A minibinder and its variants against a cyanobacterial DUF4332 protein

The surface covered by the binder lay across several helices and loops of a DUF4332 domain-containing protein from Cyanobacteriota. It comprised a leucine-rich patch with a histidine beside it, a loop presenting proline and glycine, and a scattering of polar and charged side chains. All structures and binding outcomes described here were computed, and none was measured in an experiment.

Target sequence: MKQSNWLIEELPGLSQDEINNLKNNGFTTTLALVKQGKTPQEKLILAQKLQVHVQYVNKWVALADLARIPSVGTEYSGLLLHAGIASVVQLSTTPPHRLHKQILRLQVATLQRRDLCPAVEQVNEWVEQAKKLSVRS

Starting binder sequence: SAEERDRRGFERHLRAVRRVMREADGKTVEETKAALLEVRKSGRGLSRKKQRILQAFVLDALAELQ

In silico complex, binder last:
């Protein structure tokens, strides 16, 4: 299974200034960002280069990493982050039923709507694809 | 085209989220939260994909209020 690569402006939660900053520093795609933010030390170097607090780099790398999963993409990476999932590795070991329950709680309690809540079958697909991407090649 | 109208509508809603956050200093947290949720609701005319992405932007903004 091939991981997805997105233009950086397709990630949710970035301002135009943040998008421009990333692109001006050579990070035009989500995979480019993931490649350079694999370790805590690499994220600190990125934060210094981009002149931002490392907490923003942590968020952007998490969104980019999750977006590698084809069934997640840029459509669901933000939801997963707010549901407490920060990486493909973490997603691969998360029980799908527990994750679905957490997402439903977020949809009802915070957003006061559940019309966009993914079905449990969709969450299963995310976890299964995360496992496939976590296998060493 | 329909895709271009969807993209322009999405961009308008993102700007609305940002405007609500810029104006938050003059409002209570509850007022700002209600305005953010209204932007989400007004996005019903967007494609499903854009609605989900807009929802994530709204969640980001709500988290900044806390």
């Amino acid at each position: 299974m091939k991981q997805s690569n997105w233009l950086i402006e397709e990630l949710p939660g970035l301002s135009q200034d943040e998008i421009n900053n990333l692109k001006n520093n050579g990070f035009t795609t989500t995979l480019a960002l993931v490649k350079q933010g694999k370790t805590p030390q690499e994220k600190l170097i990125l934060a210094q280069k981009l002149q931002v607090h490392v907490q923003y780099v942590n968020k952007w790398v998490a969104l980019a990493d999750l977006a590698r999963i084809p069934s997640v993409g840029t459509e669901y990476s933000g939801l997963l982050l707010h549901a407490g999932i920060a990486s493909v590795v973490q997603l691969s070991t998360t029980p799908p039923h527990r994750l679905h329950k957490q997402i439903l709680r977020l949809q009802v309690a915070t957003l006061q709507r559940r019309d966009l809540c993914p079905a449990v079958e969709q969450v299963n697909e995310w976890v299964e694809q995360a496992k496939k991407l976590s296998v060493r090649s | 085209s329909a895709e271009e109208r969807d993209r322009r509508g999405f961009e308008r809603h993102l700007r609305a989220v940002r405007r609500v956050m810029r104006e938050a200093d003059g409002k209570t947290v509850e007022e700002t939260k209600a305005a953010l949720l209204e932007v989400r609701k007004s996005g019903r005319g967007l494609s499903r994909k854009k609605q989900r992405i807009l929802q994530a932007f709204v969640l980001d903004a709500l988290a900044e209020l806390q």

The 66-residue binder engaged this surface mainly through its third helix. Its Leu59 sat against target His82, Leu106, Thr110 and Leu111, its Phe57 covered target Pro12 and Gly13, and its Arg52 paired with target Glu75. From the second helix, binder Arg40 reached target Leu111 and Arg113. Each mutant was made from the best binder up to that point, the current lead, and compared with it. All mutations were in the binder.

1. Carrying L59Y, the binder was predicted to bind worse than the starting design. Leu59, on the third helix, had rested in the largely nonpolar patch around target Leu106 and Leu111. With tyrosine there, the binder could not be placed reliably on the target, so there were no new contacts to interpret. The patch may have been a poor home for a large ring tipped with a hydroxyl. The starting design remained the current lead.

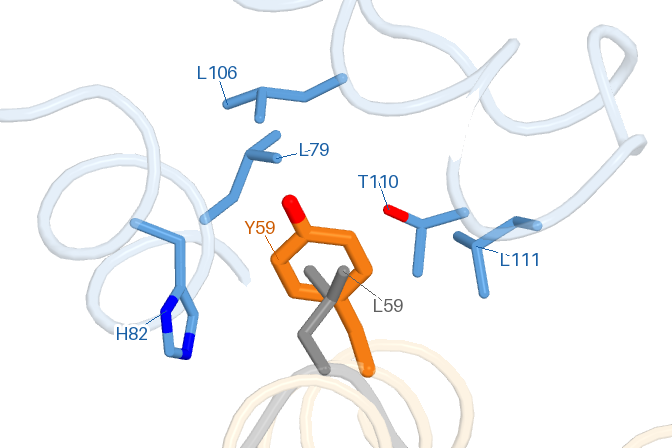
L59Y beside target Leu79, His82, Leu106, Thr110 and Leu111, with the old side chain gray, the new one orange and target residues blue. Only one of the repeated predictions is pictured each time, with dashes for its possible hydrogen bonds; some don't hold up in repeat predictions, and the text doesn't count them.

2. With R52N, F57Y and L59F, the modelled binder held the target far more firmly. All three lay on the third helix. Asn52 replaced arginine's salt bridge to target Glu75 with a hydrogen bond and still bonded to target Tyr76. Tyr57 stayed over target Pro12 and Gly13 and added a hydrogen bond to the Gly13 backbone, while Phe59 met the same neighbours as leucine with a larger nonpolar surface. Any of these could have helped, and all were carried forward together.

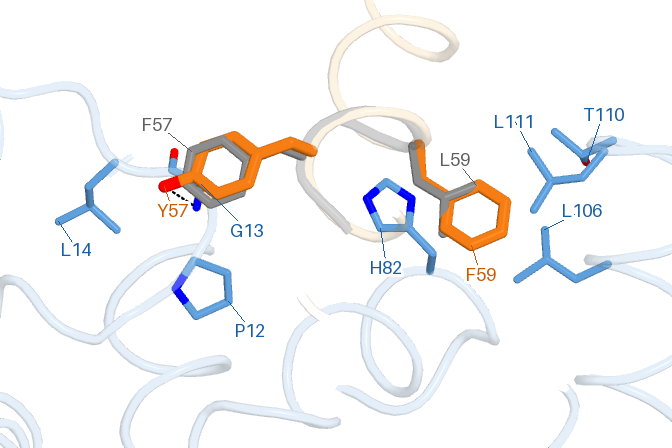
L59F and F57Y with target Pro12, Gly13, Leu14, His82, Leu106, Thr110 and Leu111.

3. With R40L, the predicted affinity of the binder for the target rose. On the second helix, Arg40 had formed a salt bridge with target Asp115 but also sat near the positive target Arg113. Leucine kept the contact with target Leu111, lay against Arg113 and made a backbone hydrogen bond to it. Binder Arg44 and Gln51 also engaged Arg113, binder Lys41 no longer sat close to it, and binder Leu37 reached target Gln112. Relief of charge repulsion probably let the binder settle against this loop, and the mutant became the current lead.

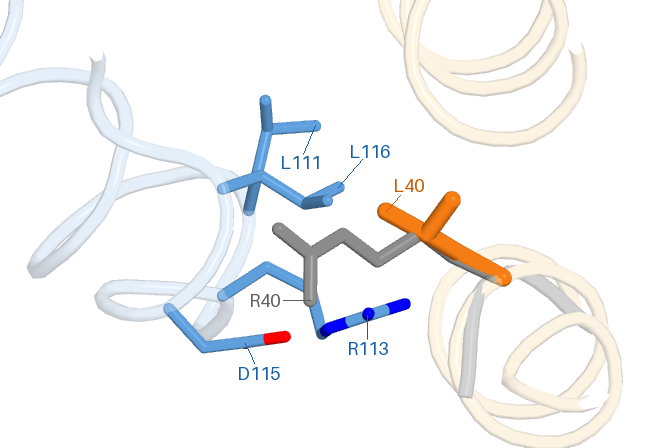
R40L with target Leu111, Arg113, Asp115 and Leu116.

4. It seemed from the prediction that N52H left affinity about where it was. Asn52 had hydrogen-bonded to target Glu75 and Tyr76. Histidine kept the bond to Glu75, lost the one to Tyr76, and reached target Leu116, touching it and bonding to its backbone. Further along the helix, binder Ile53 and Tyr57 gained contacts while Ala56 left target Gly78. The gains and losses may have cancelled, and the current lead kept asparagine.

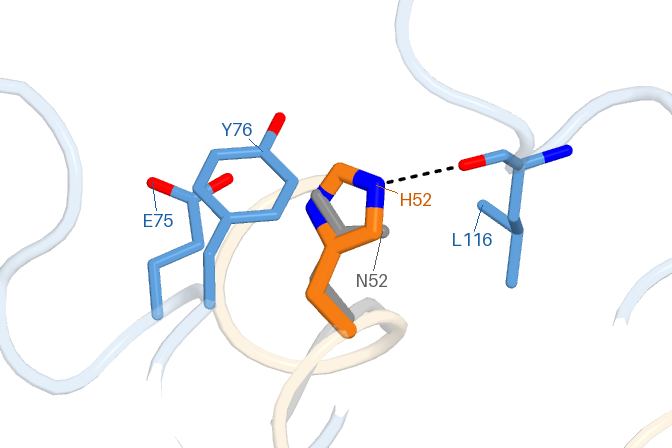
N52H with target Glu75, Tyr76 and Leu116.

5. The mutant with K49M, F59Y and L62K was predicted to bind the target far worse. Met49 touched target Glu75 as lysine had, though without a complementary charge. Lys62 bonded to the backbone of target Thr110, which leucine had only grazed, and Tyr59 occupied the same patch as phenylalanine. The contacts did not explain so large a drop. Burying the tyrosine hydroxyl was a reasonable suspect, given mutant 1, but the other mutations could have contributed. None was kept.

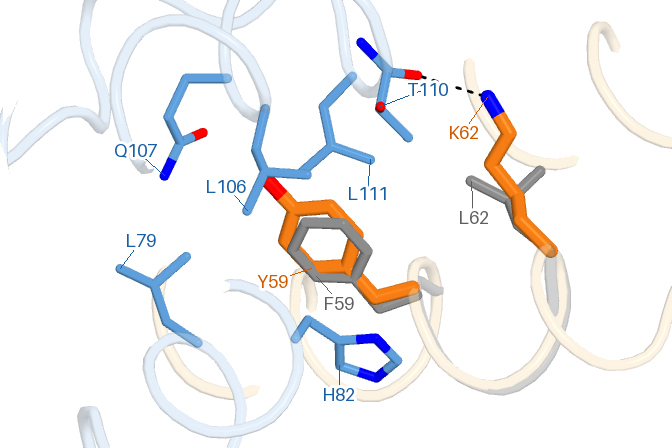
F59Y and L62K with target Leu79, His82, Leu106, Gln107, Thr110 and Leu111.

6. Given F59K, the binder was expected to bind the target far worse. Phe59 had been nestled among target Leu79, His82, Leu106, Thr110 and Leu111, whereas the lysine mutant yielded no trustworthy arrangement of the complex. A charge placed among those leucines would probably have had to shed water without finding a countercharge. Phenylalanine stayed in the current lead.

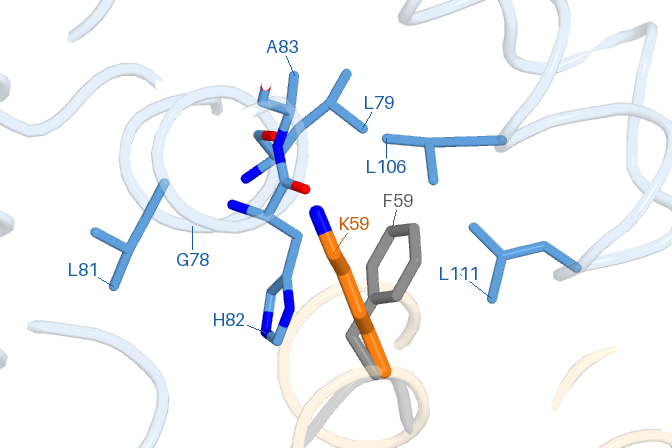
F59K laid onto the earlier design's pose, with target residues including Leu79, His82, Leu106 and Leu111.

7. Carrying D60H, the binder was predicted to bind much like the current lead. Asp60, late in the third helix, had made a salt bridge to target Lys59 and a hydrogen bond to target His82. Histidine instead hydrogen-bonded to that lysine and touched target Gly13, while binder Arg48 gained a salt bridge to target Asp115. One set of polar contacts apparently substituted for another, and the mutation was not adopted.

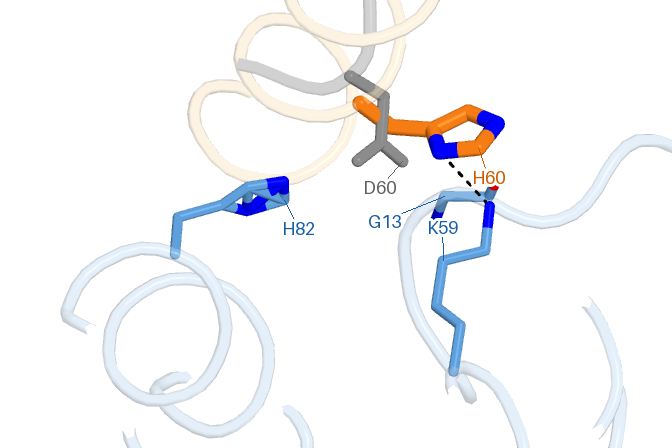
D60H with target Gly13, Lys59 and His82.

8. With A56L, D60P and L62F, the modelled binder held the target less firmly. Leu56 added target Leu79 to alanine's contacts with Pro12 and Gly78, and Phe62 leaned on target Thr110. Pro60 touched target Gly13 but gave up aspartate's polar bonds, and binder Tyr57 lost its bond to the Gly13 backbone. Proline lacks the amide hydrogen that a helix needs, so local distortion was plausible, although it was not tested alone. The current lead was unchanged.

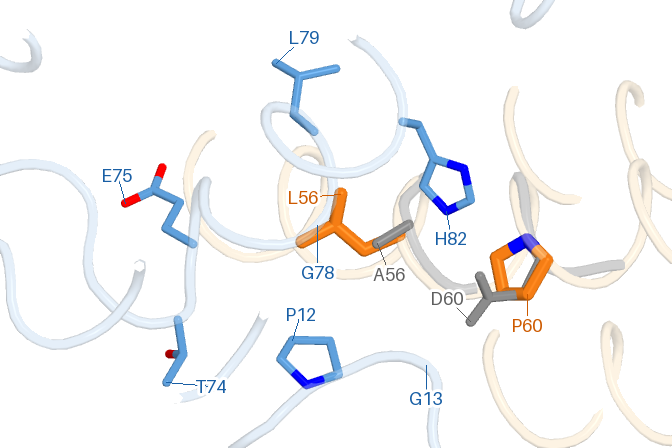
A56L and D60P with target residues including Pro12, Gly13, Gly78, Leu79 and His82.

9. With Q51I, the computed affinity for the target fell. Gln51, on the third helix, had hydrogen-bonded to target Arg113 while touching target Leu116. Isoleucine preserved only the nonpolar contact. The effect spread to the second helix, where binder Leu40 lost its hold on Arg113 and binder Leu37 parted from target Gln112. The glutamine amide thus appeared to help secure this loop against both helices, and it was retained.

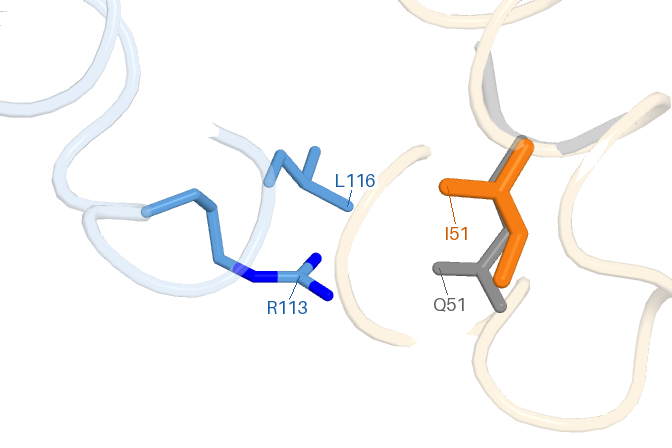
Q51I with target Arg113 and Leu116.

10. It seemed that R44Y, N52K and Q55H together left predicted affinity lower. Tyr44, on the second helix, lost arginine's salt bridge to target Asp115 and scarcely reached the target. Lys52 abandoned target Glu75 and Tyr76 for Leu116 and the backbone of Cys117, while His55 gained contact with target Arg113 but lost glutamine's hydrogen bond to target Gln107. The whole binder shifted, taking its Leu37 off the target. Lost polar anchors may have allowed that movement, and the mutant was set aside.

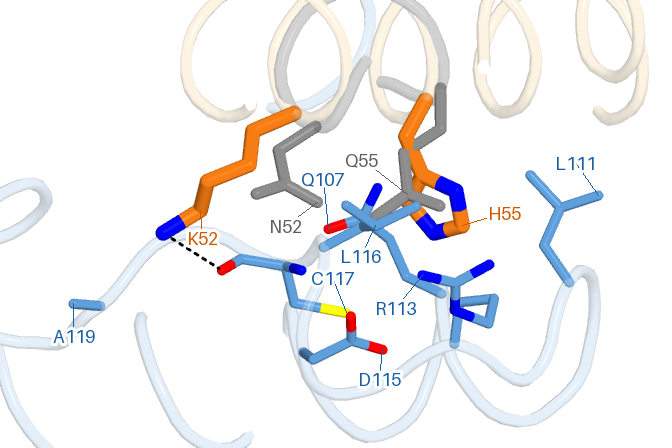
N52K and Q55H, with the old binder laid onto the new pose, near target residues including Gln107, Leu111, Arg113, Leu116 and Cys117.

11. The mutant with R44K, N52D and V58I bound the target far worse, according to the prediction. Asp52 still bonded to target Tyr76 but brought a negative charge up to target Glu75, where asparagine had offered a hydrogen bond. Lys44 remained near target Arg113 without the compensating salt bridge to Asp115, and Ile58 made fuller contact with target Leu111 than valine had. Repulsion at Glu75 was a likely contributor, though not an isolated one. None of the mutations went forward.

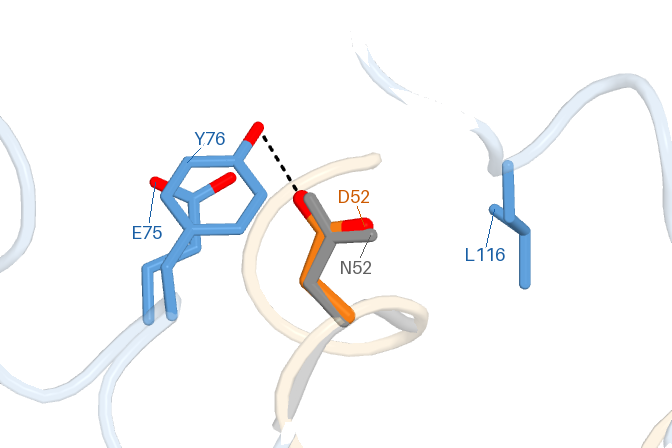
N52D with target Glu75, Tyr76 and Leu116.

12. Given L37A, N52R and D60N, the binder was expected to bind the target worse. Alanine was too short to keep Leu37's contacts with target Leu111 and Gln112. Arg52 restored the salt bridge to target Glu75. Asn60 exchanged aspartate's interactions for hydrogen bonds to target Lys59 and the Gly13 backbone, and binder Tyr57 lost its own bond to that glycine. Whatever the restored bridge offered apparently fell short of the losses, and the current lead stood.

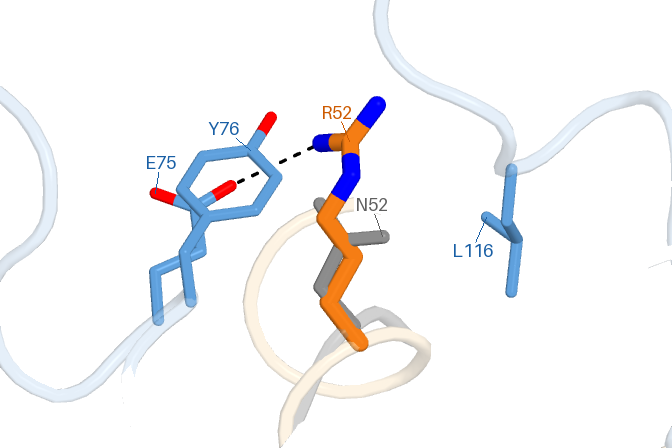
N52R with target Glu75, Tyr76 and Leu116.

13. Carrying R44E, N52H, A56H and F59L, the binder was predicted to bind better than the current lead. Glu44 made little contact, but the change removed a positive charge near target Arg113, along with the bridge to Asp115. His52 hydrogen-bonded to target Glu75, Tyr76 and the Leu116 backbone, and His56 extended alanine's footprint to target Leu63. Leu59 covered less than phenylalanine, keeping target His82 and Leu111. Since N52H alone had been neutral, the gain presumably involved the other mutations or their combination. All four entered the current lead.

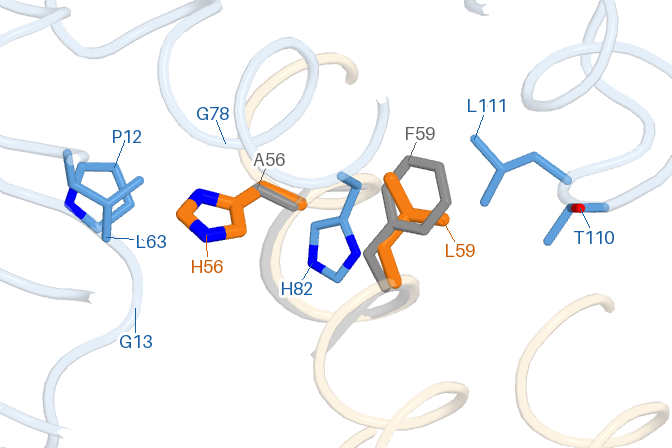
F59L and A56H with target Pro12, Gly13, Leu63, Gly78, His82, Thr110 and Leu111.

14. With E44D, H52V, Q55T and L59T, the modelled binder held the target far less firmly. Val52 lost all of histidine's hydrogen bonds, Thr55 no longer reached target Gln107 or Leu116, and Thr59 kept target His82 but lost Leu111. Asp44 did gain a salt bridge to target Arg113. Short, beta-branched side chains probably covered the site poorly and may also have destabilized the third helix, but their separate effects were unresolved. The mutant was dropped.

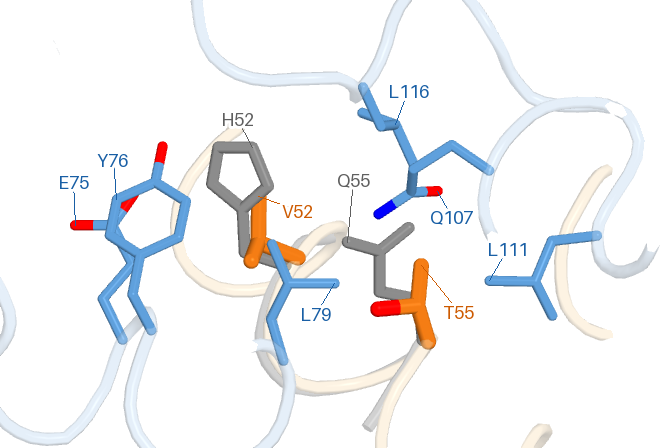
H52V and Q55T with target Glu75, Tyr76, Leu79, Gln107, Leu111 and Leu116.

15. With E44D, H56R and L59F, predicted affinity fell sharply. Asp44, like glutamate, only brushed target Arg113, and Phe59 regained target Leu106 and Thr110. Arg56 traded target Leu63 for His82 and brought its charge close to target Lys59, while binder Tyr57 slipped off target Pro12. Phenylalanine had served in earlier leads, so repulsion from Arg56, or crowding between the two large residues, seemed the likelier cause. The current lead was kept.

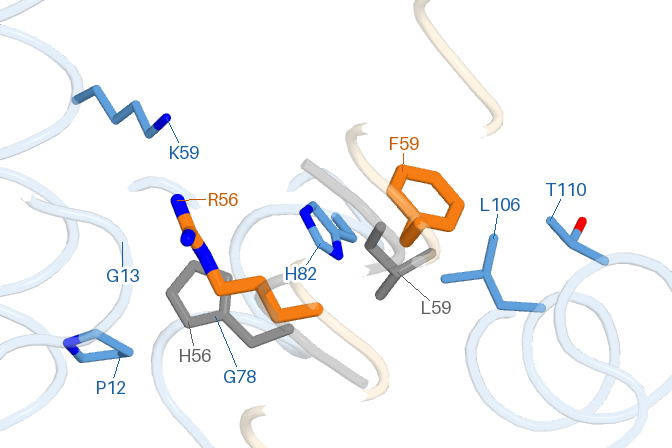
H56R and L59F with target Pro12, Gly13, Lys59, Gly78, His82, Leu106 and Thr110.

16. It seemed that L40F, E44R and H52N left computed affinity about where it was. Phe40 added contact with target Leu116 but lost leucine's backbone bond to target Arg113. Arg44 recovered both the salt bridge to target Asp115 and the unfavorable proximity to Arg113. Asn52 still bonded to target Glu75 and Tyr76, though it and binder Gln55 lost touch with Leu116. These exchanges may have balanced, and none was carried forward.

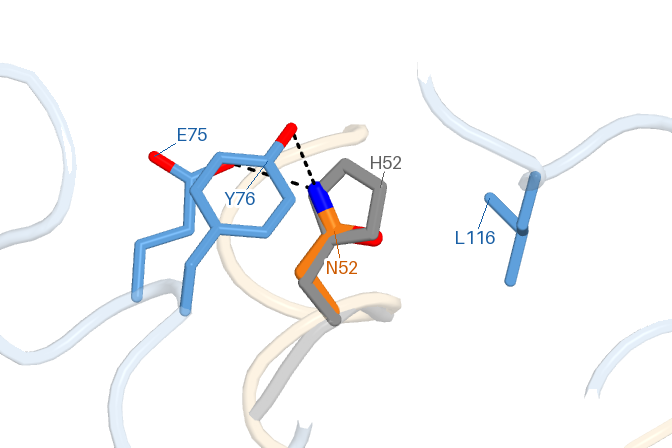
H52N with target Glu75, Tyr76 and Leu116.

The best design overall was mutant 13, which had a confidently modelled interface and was predicted to bind far better than the start. It differed from the start by R40L, R44E, R52H, A56H and F57Y, with position 59 back at leucine.

Final binder sequence: SAEERDRRGFERHLRAVRRVMREADGKTVEETKAALLEVLKSGEGLSRKKQHILQHYVLDALAELQ

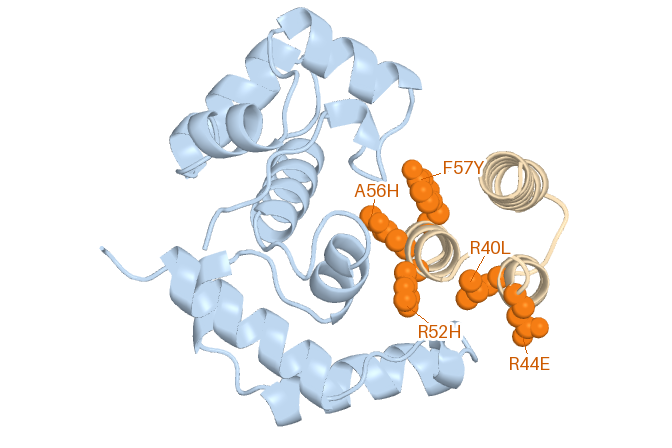
The whole final complex, with the target pale blue, the binder pale orange and the side chains that differ from the start as orange spheres.

Taken together, the predictions favored a binder whose third helix carried most of the interface, with the second helix supporting it at the loop around target Arg113. The clearest evidence came from single mutations. These favored leucine over arginine at binder position 40, a hydrogen-bonding glutamine over isoleucine at 51, and a nonpolar side chain, leucine or phenylalanine, at 59 against target His82 and Leu111. Binder position 60 accepted either aspartate or histidine as a partner for target Lys59.

Other preferences rested mainly on combined mutations and were less certain. The better-ranked binders had asparagine or histidine at 52 to bond with target Glu75 and Tyr76, glutamine at 55 for target Gln107, alanine or histidine at 56 over target Pro12 and Gly78, tyrosine at 57 for the target Gly13 backbone, and leucine at 37 against target Leu111. The predictions argued against tyrosine or lysine at binder position 59 and, more tentatively, against proline or several short, branched residues along the third helix. They also generally disfavored like charges facing each other, such as an acid at binder position 52 beside target Glu75, or arginine at binder positions 40 and 56 beside target Arg113 and Lys59, respectively.